Recognition of oxygen-independent coproporphyrinogen III oxidase by an antibody Fv

The starting design is an antibody Fv that sits against a largely helical patch and neighboring loop of an oxygen-independent coproporphyrinogen III oxidase from Gammaproteobacteria. Every structure described here, and every gain, loss or lack of change, comes from computation rather than measurement.

Target, possibly one domain of the enzyme: MLRGLRLSADDALRAELIQQLMCQGRADVAALAQRHAIDFATYFHDELQALAPLCADGLADYRDGTIQATARGRPLLRLIAMCFDRYLRQPAQPAPYSRAI

Starting design: VH: DVQLQESGPSLVKPSQTLSLTCSVTGDSSNLILWSWIRKFPGNRLEYMGYVDFAGYTEYNPSLKSRISITRDTSKNQYYLDLNSVTTEDTATYYCANLHYGYWGQGTLVTVSA VL: DIVLTQSPATLSVTPGNSVSLSCRASQSVSSYLHWYQQKSHESPRLLIKAASTRLSGIPSRFSGSGSGTDFTLSINSVETEDFGMYFCQQSLASPPTFGGGTKLEIK

Modelled complex:
């Protein structure tokens, strides 16, 4: 709990999702959406748009109500989780040469 | 420019399945979500459900026992099936990407004997 | 389900005057409230996203305000092309829901 500030419902939701990804390498987003009474894809549209290229690159799987880092994505959990951080939007990333490998 | 267009029958008999196709043309590379919405006589709009880029679906609980939304990404087409229709399912049906505000033209489907 | 109540149901206005349309949610939707215009025989047109963000191509006479449960769409100096139906829609809670609409008509 932050001293002097009350976490919004949005802050609590994002913190729970990020914590599951960072600590477990996976998040049960169907269960999270149900507990928070949100429509996951419409609530997190922009975040899922940022996640889609990570899925295409084989770093994360999004299926069956679960987001999960792949073996290739485990070293990059912070990159995957940061898709859902409203305060730390990464700038448009250059198309790095290493991503093609 | 992205274009969405609904197609399918305009008349369906009660107890049958209503089947509609949404065809997407233009540069749709930034779209990750495809929704179906219907508008009843009297201007009431109802969100029906979506399918996303990973094939995940969510449905309005009021329709969950009767609805299926599927896709064929090779054709860039998205499908609505609504089973066991009644006259209360008479509506104009839209496919849409709600985030960017892209809507098809809508197709009126009448359910009558 | 979150109920969105729009008022008034019908709003008659002389072109050139300004109006405000109300949308009230049965529980907080934060800023996940969107405004659409629908003219006869046309598809809905998204005007305002996330309570106050006007989409590209939408005239500056349209503006949105509010958060939580009370939201307003304002149209400054209504033009004849503005007449039609206006809907609000929330995307915070499942399922997403629409308001019943306000008809904006010529006085």
């Amino acid at each position: 709990m932050l001293r002097g500030l009350r976490l919004s419902a949005d802050d609590a939701l994002r913190a729970e999702l990020i914590q599951q990804l960072m600590c477990q390498g996976r998040a049960d987003v169907a269960a999270l959406a149900q507990r928070h009474a949100i429509d996951f894809a419409t609530y997190f549209h922009d975040e899922l748009q940022a996640l889609a290229p990570l899925c295409a690159d084989g770093l994360a799987d999004y299926r069956d109500g679960t987001i999960q880092a792949t073996a290739r994505g485990r070293p990059l959990l912070r990159l995957i989780a940061m898709c859902f951080d409203r305060y730390l939007r990464q700038p448009a990333q250059p198309a790095p040469y290493s991503r093609a490998i | 420019d992205v274009q969405l267009q609904e197609s399918g029958p305009s008349l369906v008999k009660p107890s049958q399945t209503l089947s509609l196709t949404c065809s997407v043309t233009g540069d749709s590379s930034n779209l990750i979500l495809w929704s179906w919405i219907r508008k009843f006589p009297g201007n009431r709009l109802e969100y029906m459900g979506y399918v996303d880029f990973a094939g995940y679906t969510e449905y309005n609980p009021s329709l969950k026992s009767r609805i299926s939304i599927t896709r064929d990404t090779s054709k860039n087409q998205y499908y609505l099936d609504l089973n066991s229709v009644t006259t209360e399912d008479t509506a104009t049906y839209y496919c849409a990407n709600l985030h960017y505000g892209y809507w098809g033209q809508g197709t009126l489907v009448t359910v009558s004997a | 389900d979150i109920v969105l109540t729009q008022s008034p149901a019908t709003l008659s206005v002389t072109p050139g005057n300004s109006v405000s349309l109300s949308c009230r949610a049965s529980q907080s939707v934060s800023s996940y409230l969107h405004w659409y215009q629908q003219k006869s025989h046309e598809s809905p047109r998204l005007l305002i996203k996330a309570a106050s963000t006007r989409l590209s191509g939408i005239p500056s006479r349209f503006s949105g305000s509010g958060s939580g449960t009370d939201f307003t769409l304002s149209i400054n100096s209504v033009e004849t092309e503005d007449f039609g139906m206006y809907f609000c829609q929330q995307s915070l809670a499942s399922p997403p829901t629409f308001g019943g609409g306000t008809k904006l008509e010529i006085k």

Numbering is sequential along each chain, and binder residues are marked HC (heavy chain) or LC (light chain). The heavy chain covers the target helix carrying A41, H45, L48 and Q49, and its second binding loop reaches target Y62 on a strand. The light chain meets target D39, T42 and Y43. Each design is built from and compared with the best so far, called the working design.

The first design, HC D52N/HC E58R/LC S94D, is predicted to destabilize the complex. HC D52 originally hydrogen-bonds to target Y62, while HC E58 grazes target D39 and LC S94 rests against it. The variant cannot be placed reliably. An aspartate at LC 94 could repel target D39, but the three effects cannot be separated.

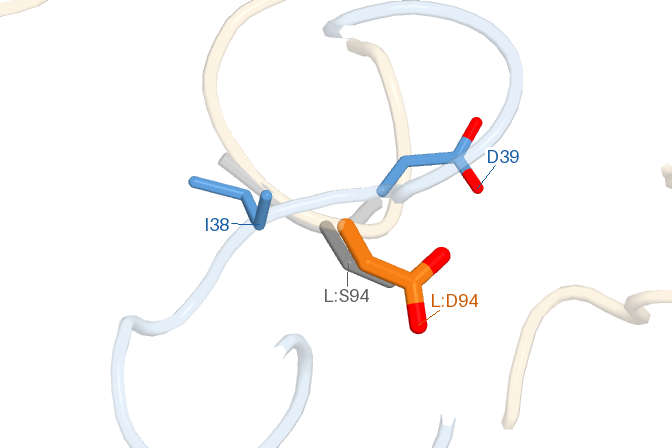
LC S94D beside target I38 and D39, with the old side chain gray, the new one orange and target residues blue. Each close-up shows one of several predicted models, with close polar atoms joined by dashes; the text counts only contacts that most of the models share.

HC I32T is predicted to weaken binding. The isoleucine lies against target H45, L48 and Q49, whereas the threonine variant has no dependable placement. A smaller, more polar side chain probably covers this face of the helix less well.

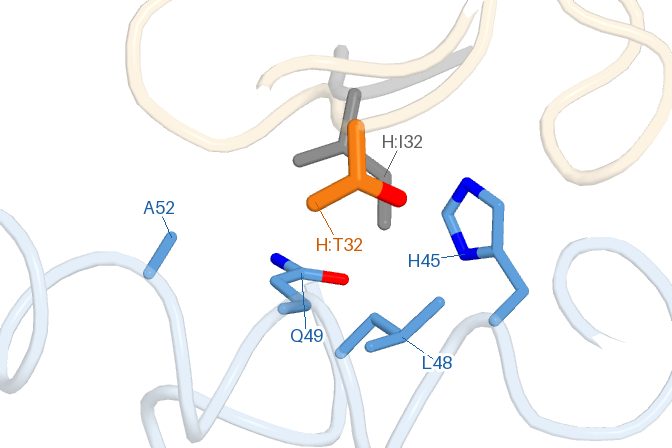
HC I32T with target H45, L48, Q49 and A52.

Together, HC Y50W/HC A54L/HC Y100P are computed to be unfavorable. The original residues contact target A41, Y62 and H45 respectively, and HC Y100 also hydrogen-bonds to target Q49. Proline cannot supply that side-chain bond and the other mutations add bulk, but the resulting pose is too uncertain to assign a cause.

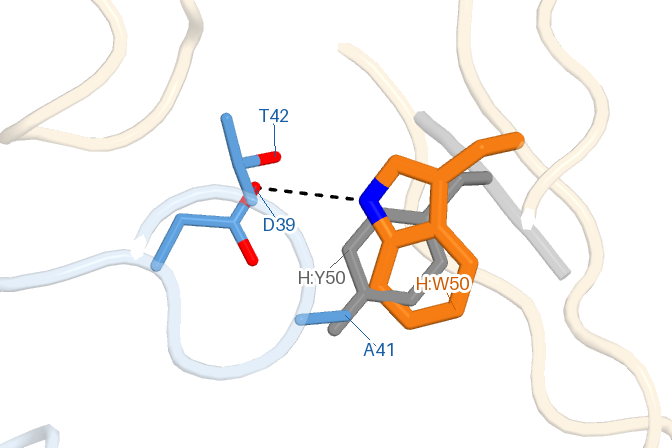
HC Y50W with target D39, A41 and T42.

LC Y32F is predicted to strengthen binding, and it enters the working design. Both rings lie against target Y43, although the binder shifts its pose. The ring appears sufficient here without its hydroxyl, which may be costly to bury; the contacts alone do not explain the gain.

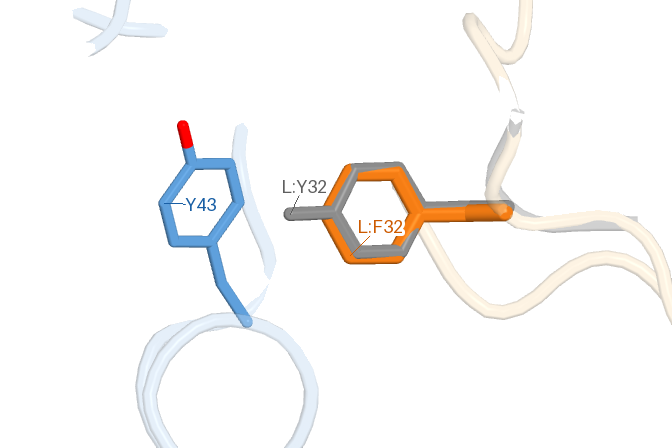
LC Y32F beside target Y43, with the old binder superimposed on the new pose.

HC G101V is predicted to be damaging. The glycine has no steady contact with the target, yet replacing it leaves the pose uncertain. The effect may be indirect, since a branched residue could restrict the loop that presents HC H99 and HC Y100.

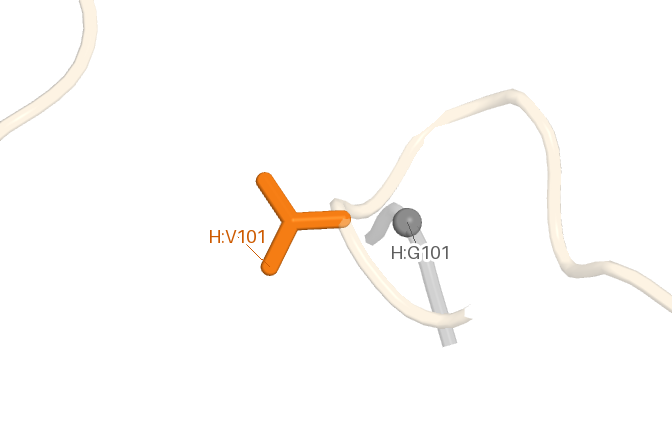
HC G101V, with no target residue near enough to be drawn.

LC L55D is predicted to be tolerated, with essentially no change. Neither leucine nor aspartate touches the target consistently, which probably explains why a new charge matters so little. The working design keeps leucine.

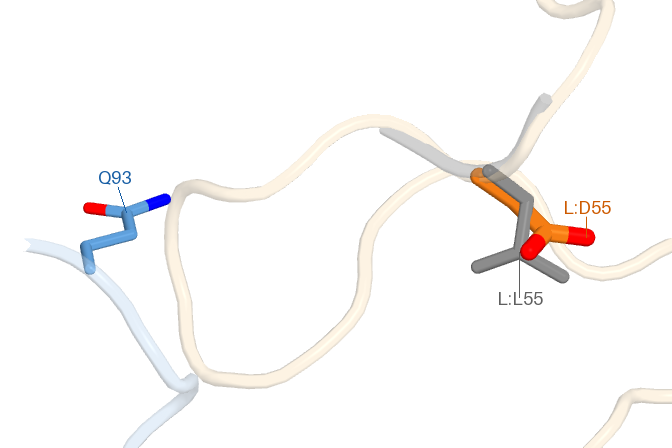
LC L55D with target Q93.

The combination HC N30H/HC Y100L/LC S94Y is predicted to destabilize the complex severely. Beforehand, the HC N30 backbone and HC Y100 both hydrogen-bond to target Q49, and LC S94 adjoins target D39. Afterward, no reliable arrangement emerges. Leucine lacks a hydrogen-bonding side chain and tyrosine may crowd the target loop, though neither explanation is tested alone.

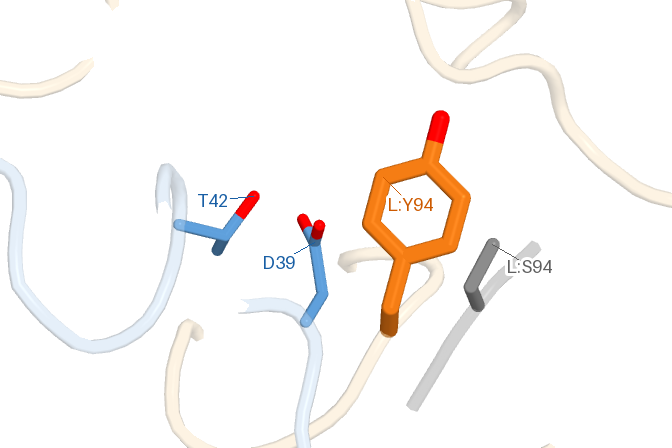
LC S94Y with target D39 and T42.

HC H99T is computed to be strongly unfavorable. The histidine rests against target H45 and hydrogen-bonds to both it and target D46. The variant's pose is unresolved, but threonine is plausibly too short to replace a ring that offers both a flat surface and polar atoms.

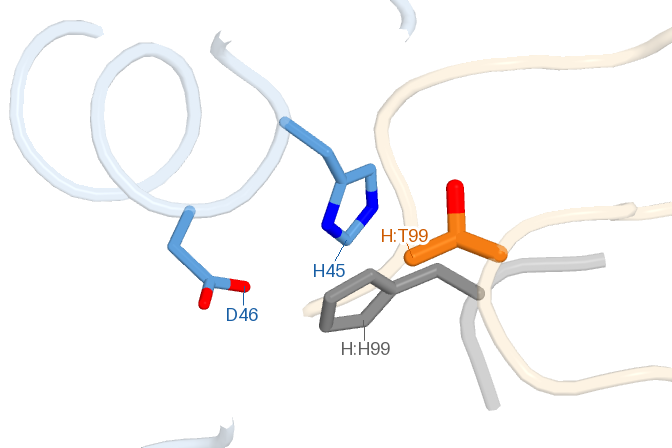
HC H99T with target H45 and D46.

With HC F53V, binding is predicted to weaken sharply. The phenylalanine spans target L48, A52, C55 and Y62, a mostly nonpolar surface shared between helix and strand. Valine gives no trustworthy pose and probably lacks the reach to fill this site.

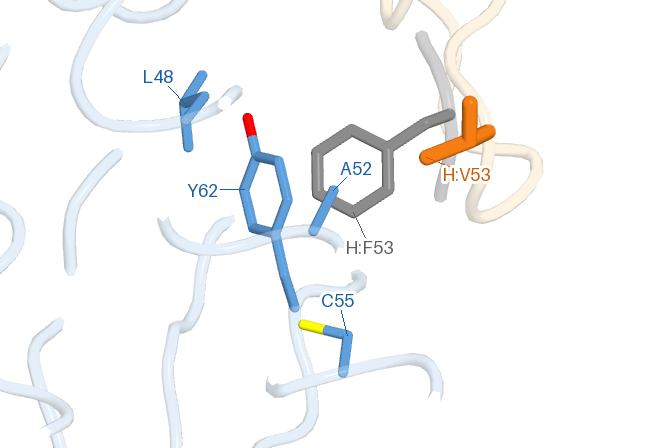
HC F53V superimposed on the earlier design's pose, with target L48, A52, C55 and Y62.

LC A93D is predicted to be highly damaging. The alanine only brushes target A37 and D39, and the aspartate variant cannot be positioned with confidence. Repulsion from target D39 is a likely cause, suggesting that even a marginal contact can restrict the choice of charge.

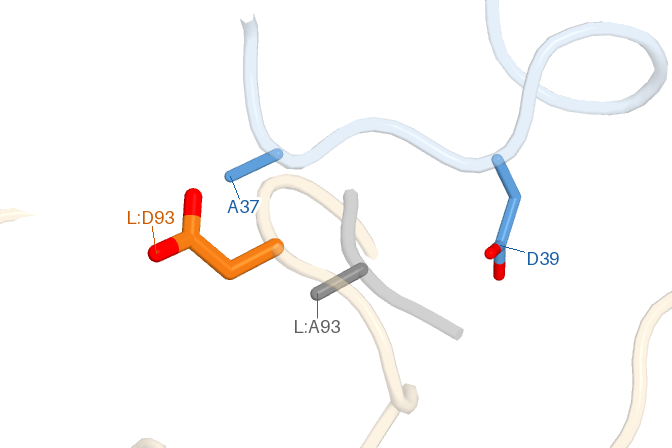
LC A93D with target A37 and D39.

On its own, HC A54L is predicted to destabilize the complex greatly. Alanine fits against target Y62, directly beside HC F53, while leucine leaves the binding mode undefined. There may be little room here for more than a methyl group.

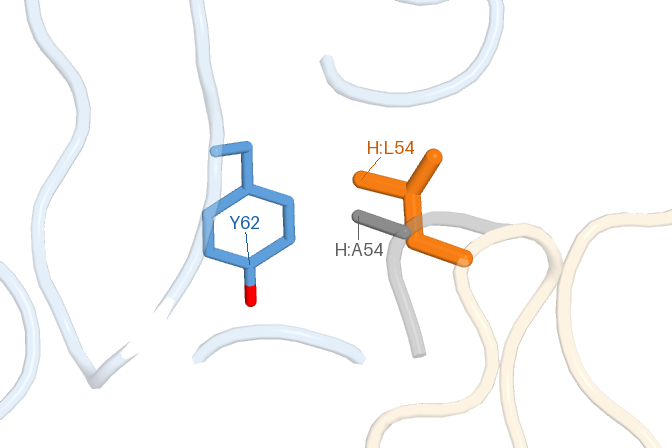
HC A54L beside target Y62.

HC Y50W, also taken alone, is computed to be very unfavorable. In the working design, the tyrosine contacts target A41 and hydrogen-bonds to target D39. Tryptophan yields no convincing pose, perhaps because its wider ring fits poorly and cannot put a hydrogen-bond donor where the hydroxyl sits.

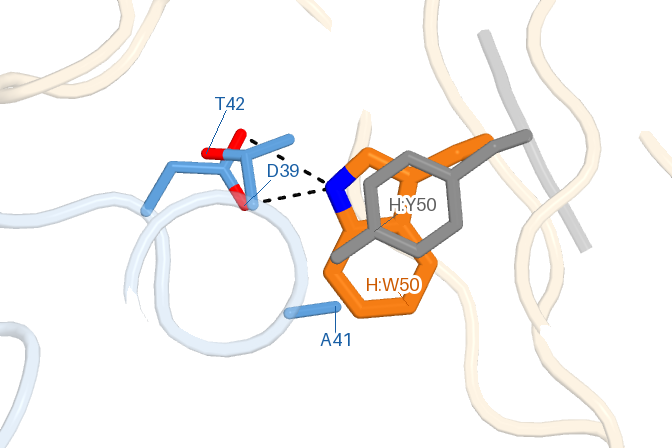
HC Y50W with target D39, A41 and T42.

HC A54F is predicted to weaken binding substantially. The alanine's contact with target Y62 gives way to an uncertain placement. Because aromatic and aliphatic replacements both fare badly, size seems the likelier problem.

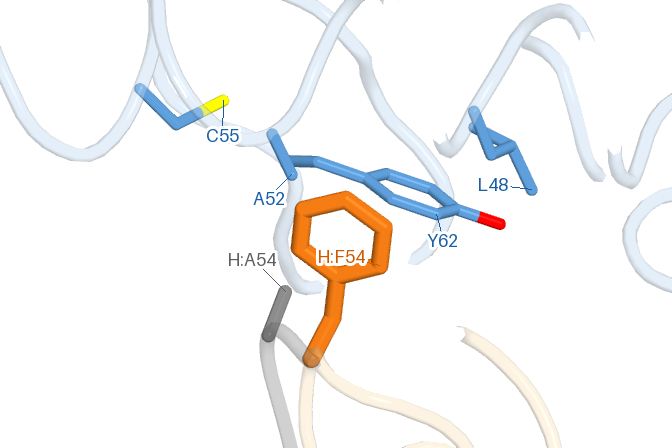
HC A54F with target L48, A52, C55 and Y62.

The mutation HC F53Y is predicted to be severely damaging. It adds only a hydroxyl to the ring that meets target L48, A52, C55 and Y62, yet the pose becomes unreliable. Taken with the valine result, this suggests a site that needs a large side chain but accommodates a polar tip poorly.

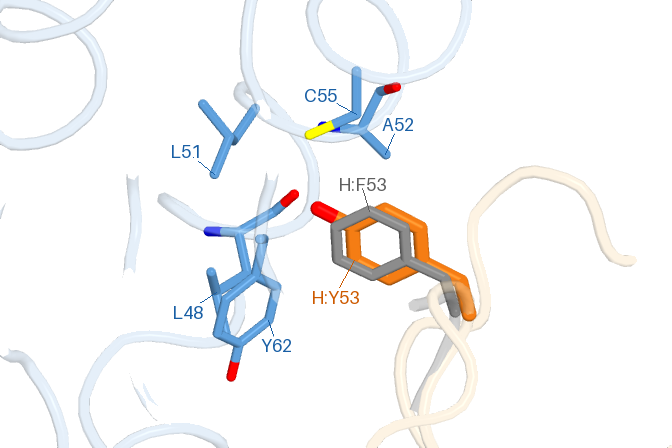
HC F53Y superimposed on the earlier design's pose, with target L48, L51, A52, C55 and Y62.

LC P96L is predicted to stabilize the complex greatly, and it joins LC Y32F in the working design. By this stage the proline only skims target D39, whereas leucine settles against target T42. Its longer nonpolar side chain probably fills space that proline leaves open. The gain comes despite loss of the hydrogen bond between HC H99 and target D46, so that bond appears dispensable.

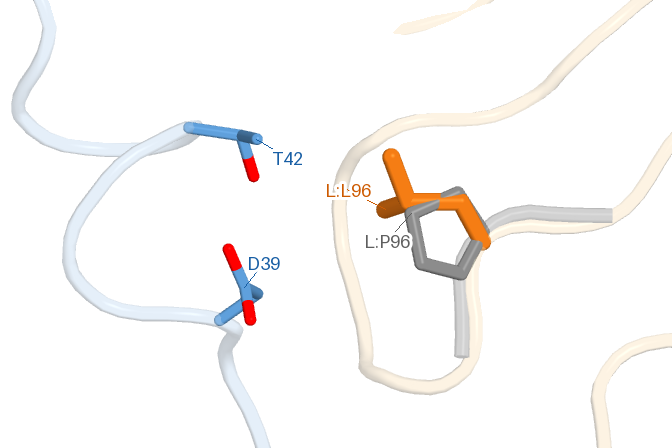
LC P96L with target D39 and T42.

HC E58N/LC S30R/LC L55M is predicted to be advantageous, and all three mutations are carried forward. HC E58 holds a negative charge near target D39, and asparagine replaces that apparent repulsion with a hydrogen bond. LC S30 has no steady target contact, but arginine reaches target Y43, lying against it and hydrogen-bonding to it. LC M55, like the leucine before it, makes no lasting contact. Elsewhere, HC Y100 regains contact with target H45. The new polar interactions plausibly explain the improvement, but no single mutation can be credited.

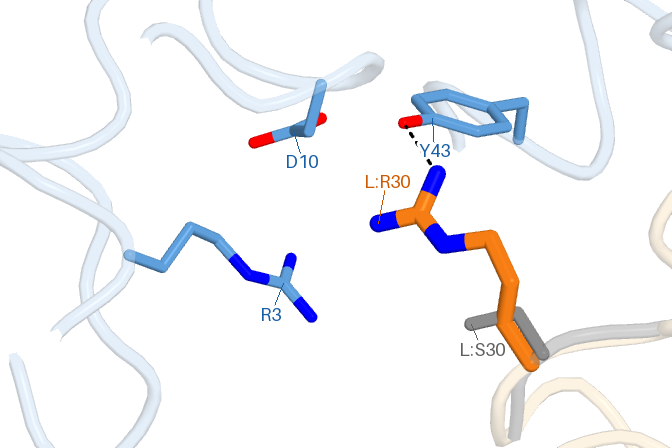
LC S30R with target R3, D10 and Y43.

HC A54F/LC R30I/LC F32G is computed to be strongly unfavorable. The light chain loses both the arginine's and the phenylalanine's contacts with target Y43: isoleucine finds no steady partner, and glycine only grazes target I101. In a shifted pose, HC F54 extends beyond target Y62 to L48, A52 and C55, while HC F53 loses target L48 and HC D52 loses its hold on target Y62. Contacts appear between HC L33 and target T42, HC H99 and target D46, and LC S94 and target D39, but evidently do not compensate. The new ring seems to compete with its neighbor for one site, although uncovering target Y43 may matter as much.

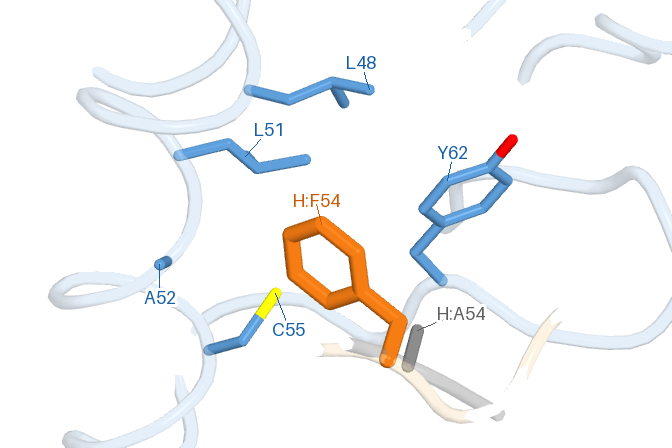
HC A54F with target L48, L51, A52, C55 and Y62.

The best design overall carries HC E58N/LC S30R/LC Y32F/LC L55M/LC P96L. It is predicted to bind far more strongly than the starting design, and its interface is modelled with confidence.

Final design: VH: DVQLQESGPSLVKPSQTLSLTCSVTGDSSNLILWSWIRKFPGNRLEYMGYVDFAGYTNYNPSLKSRISITRDTSKNQYYLDLNSVTTEDTATYYCANLHYGYWGQGTLVTVSA VL: DIVLTQSPATLSVTPGNSVSLSCRASQSVRSFLHWYQQKSHESPRLLIKAASTRMSGIPSRFSGSGSGTDFTLSINSVETEDFGMYFCQQSLASPLTFGGGTKLEIK

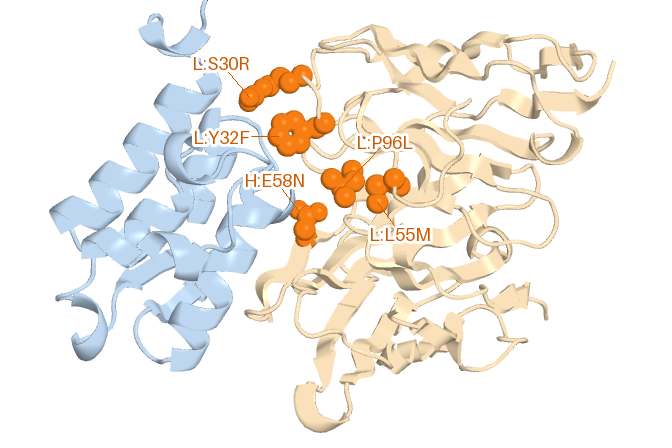
The final complex, with the target pale blue, the binder pale orange and side chains that differ from the start as orange spheres.

For this target, the predictions favor closely fitted nonpolar side chains with polar partners alongside. The surface formed by target L48, A52, C55 and Y62 suits phenylalanine at HC 53, flanked by a small alanine at HC 54 and a hydrogen-bonding aspartate at HC 52. Around target H45 and Q49, they favor isoleucine at HC 32 and histidine at HC 99, with HC Y100 retained and glycine at HC 101. Target T42 suits leucine at LC 96, while target Y43 suits phenylalanine at LC 32, possibly helped by arginine at LC 30. Target D39 is best met by neutral hydrogen-bond donors, as at HC Y50, HC N58 and LC S94. The predictions disfavor negative charge near target D39, extra bulk at HC 50 or HC 54, a hydroxyl on the HC 53 ring, and smaller side chains at HC 32, HC 53 or HC 99.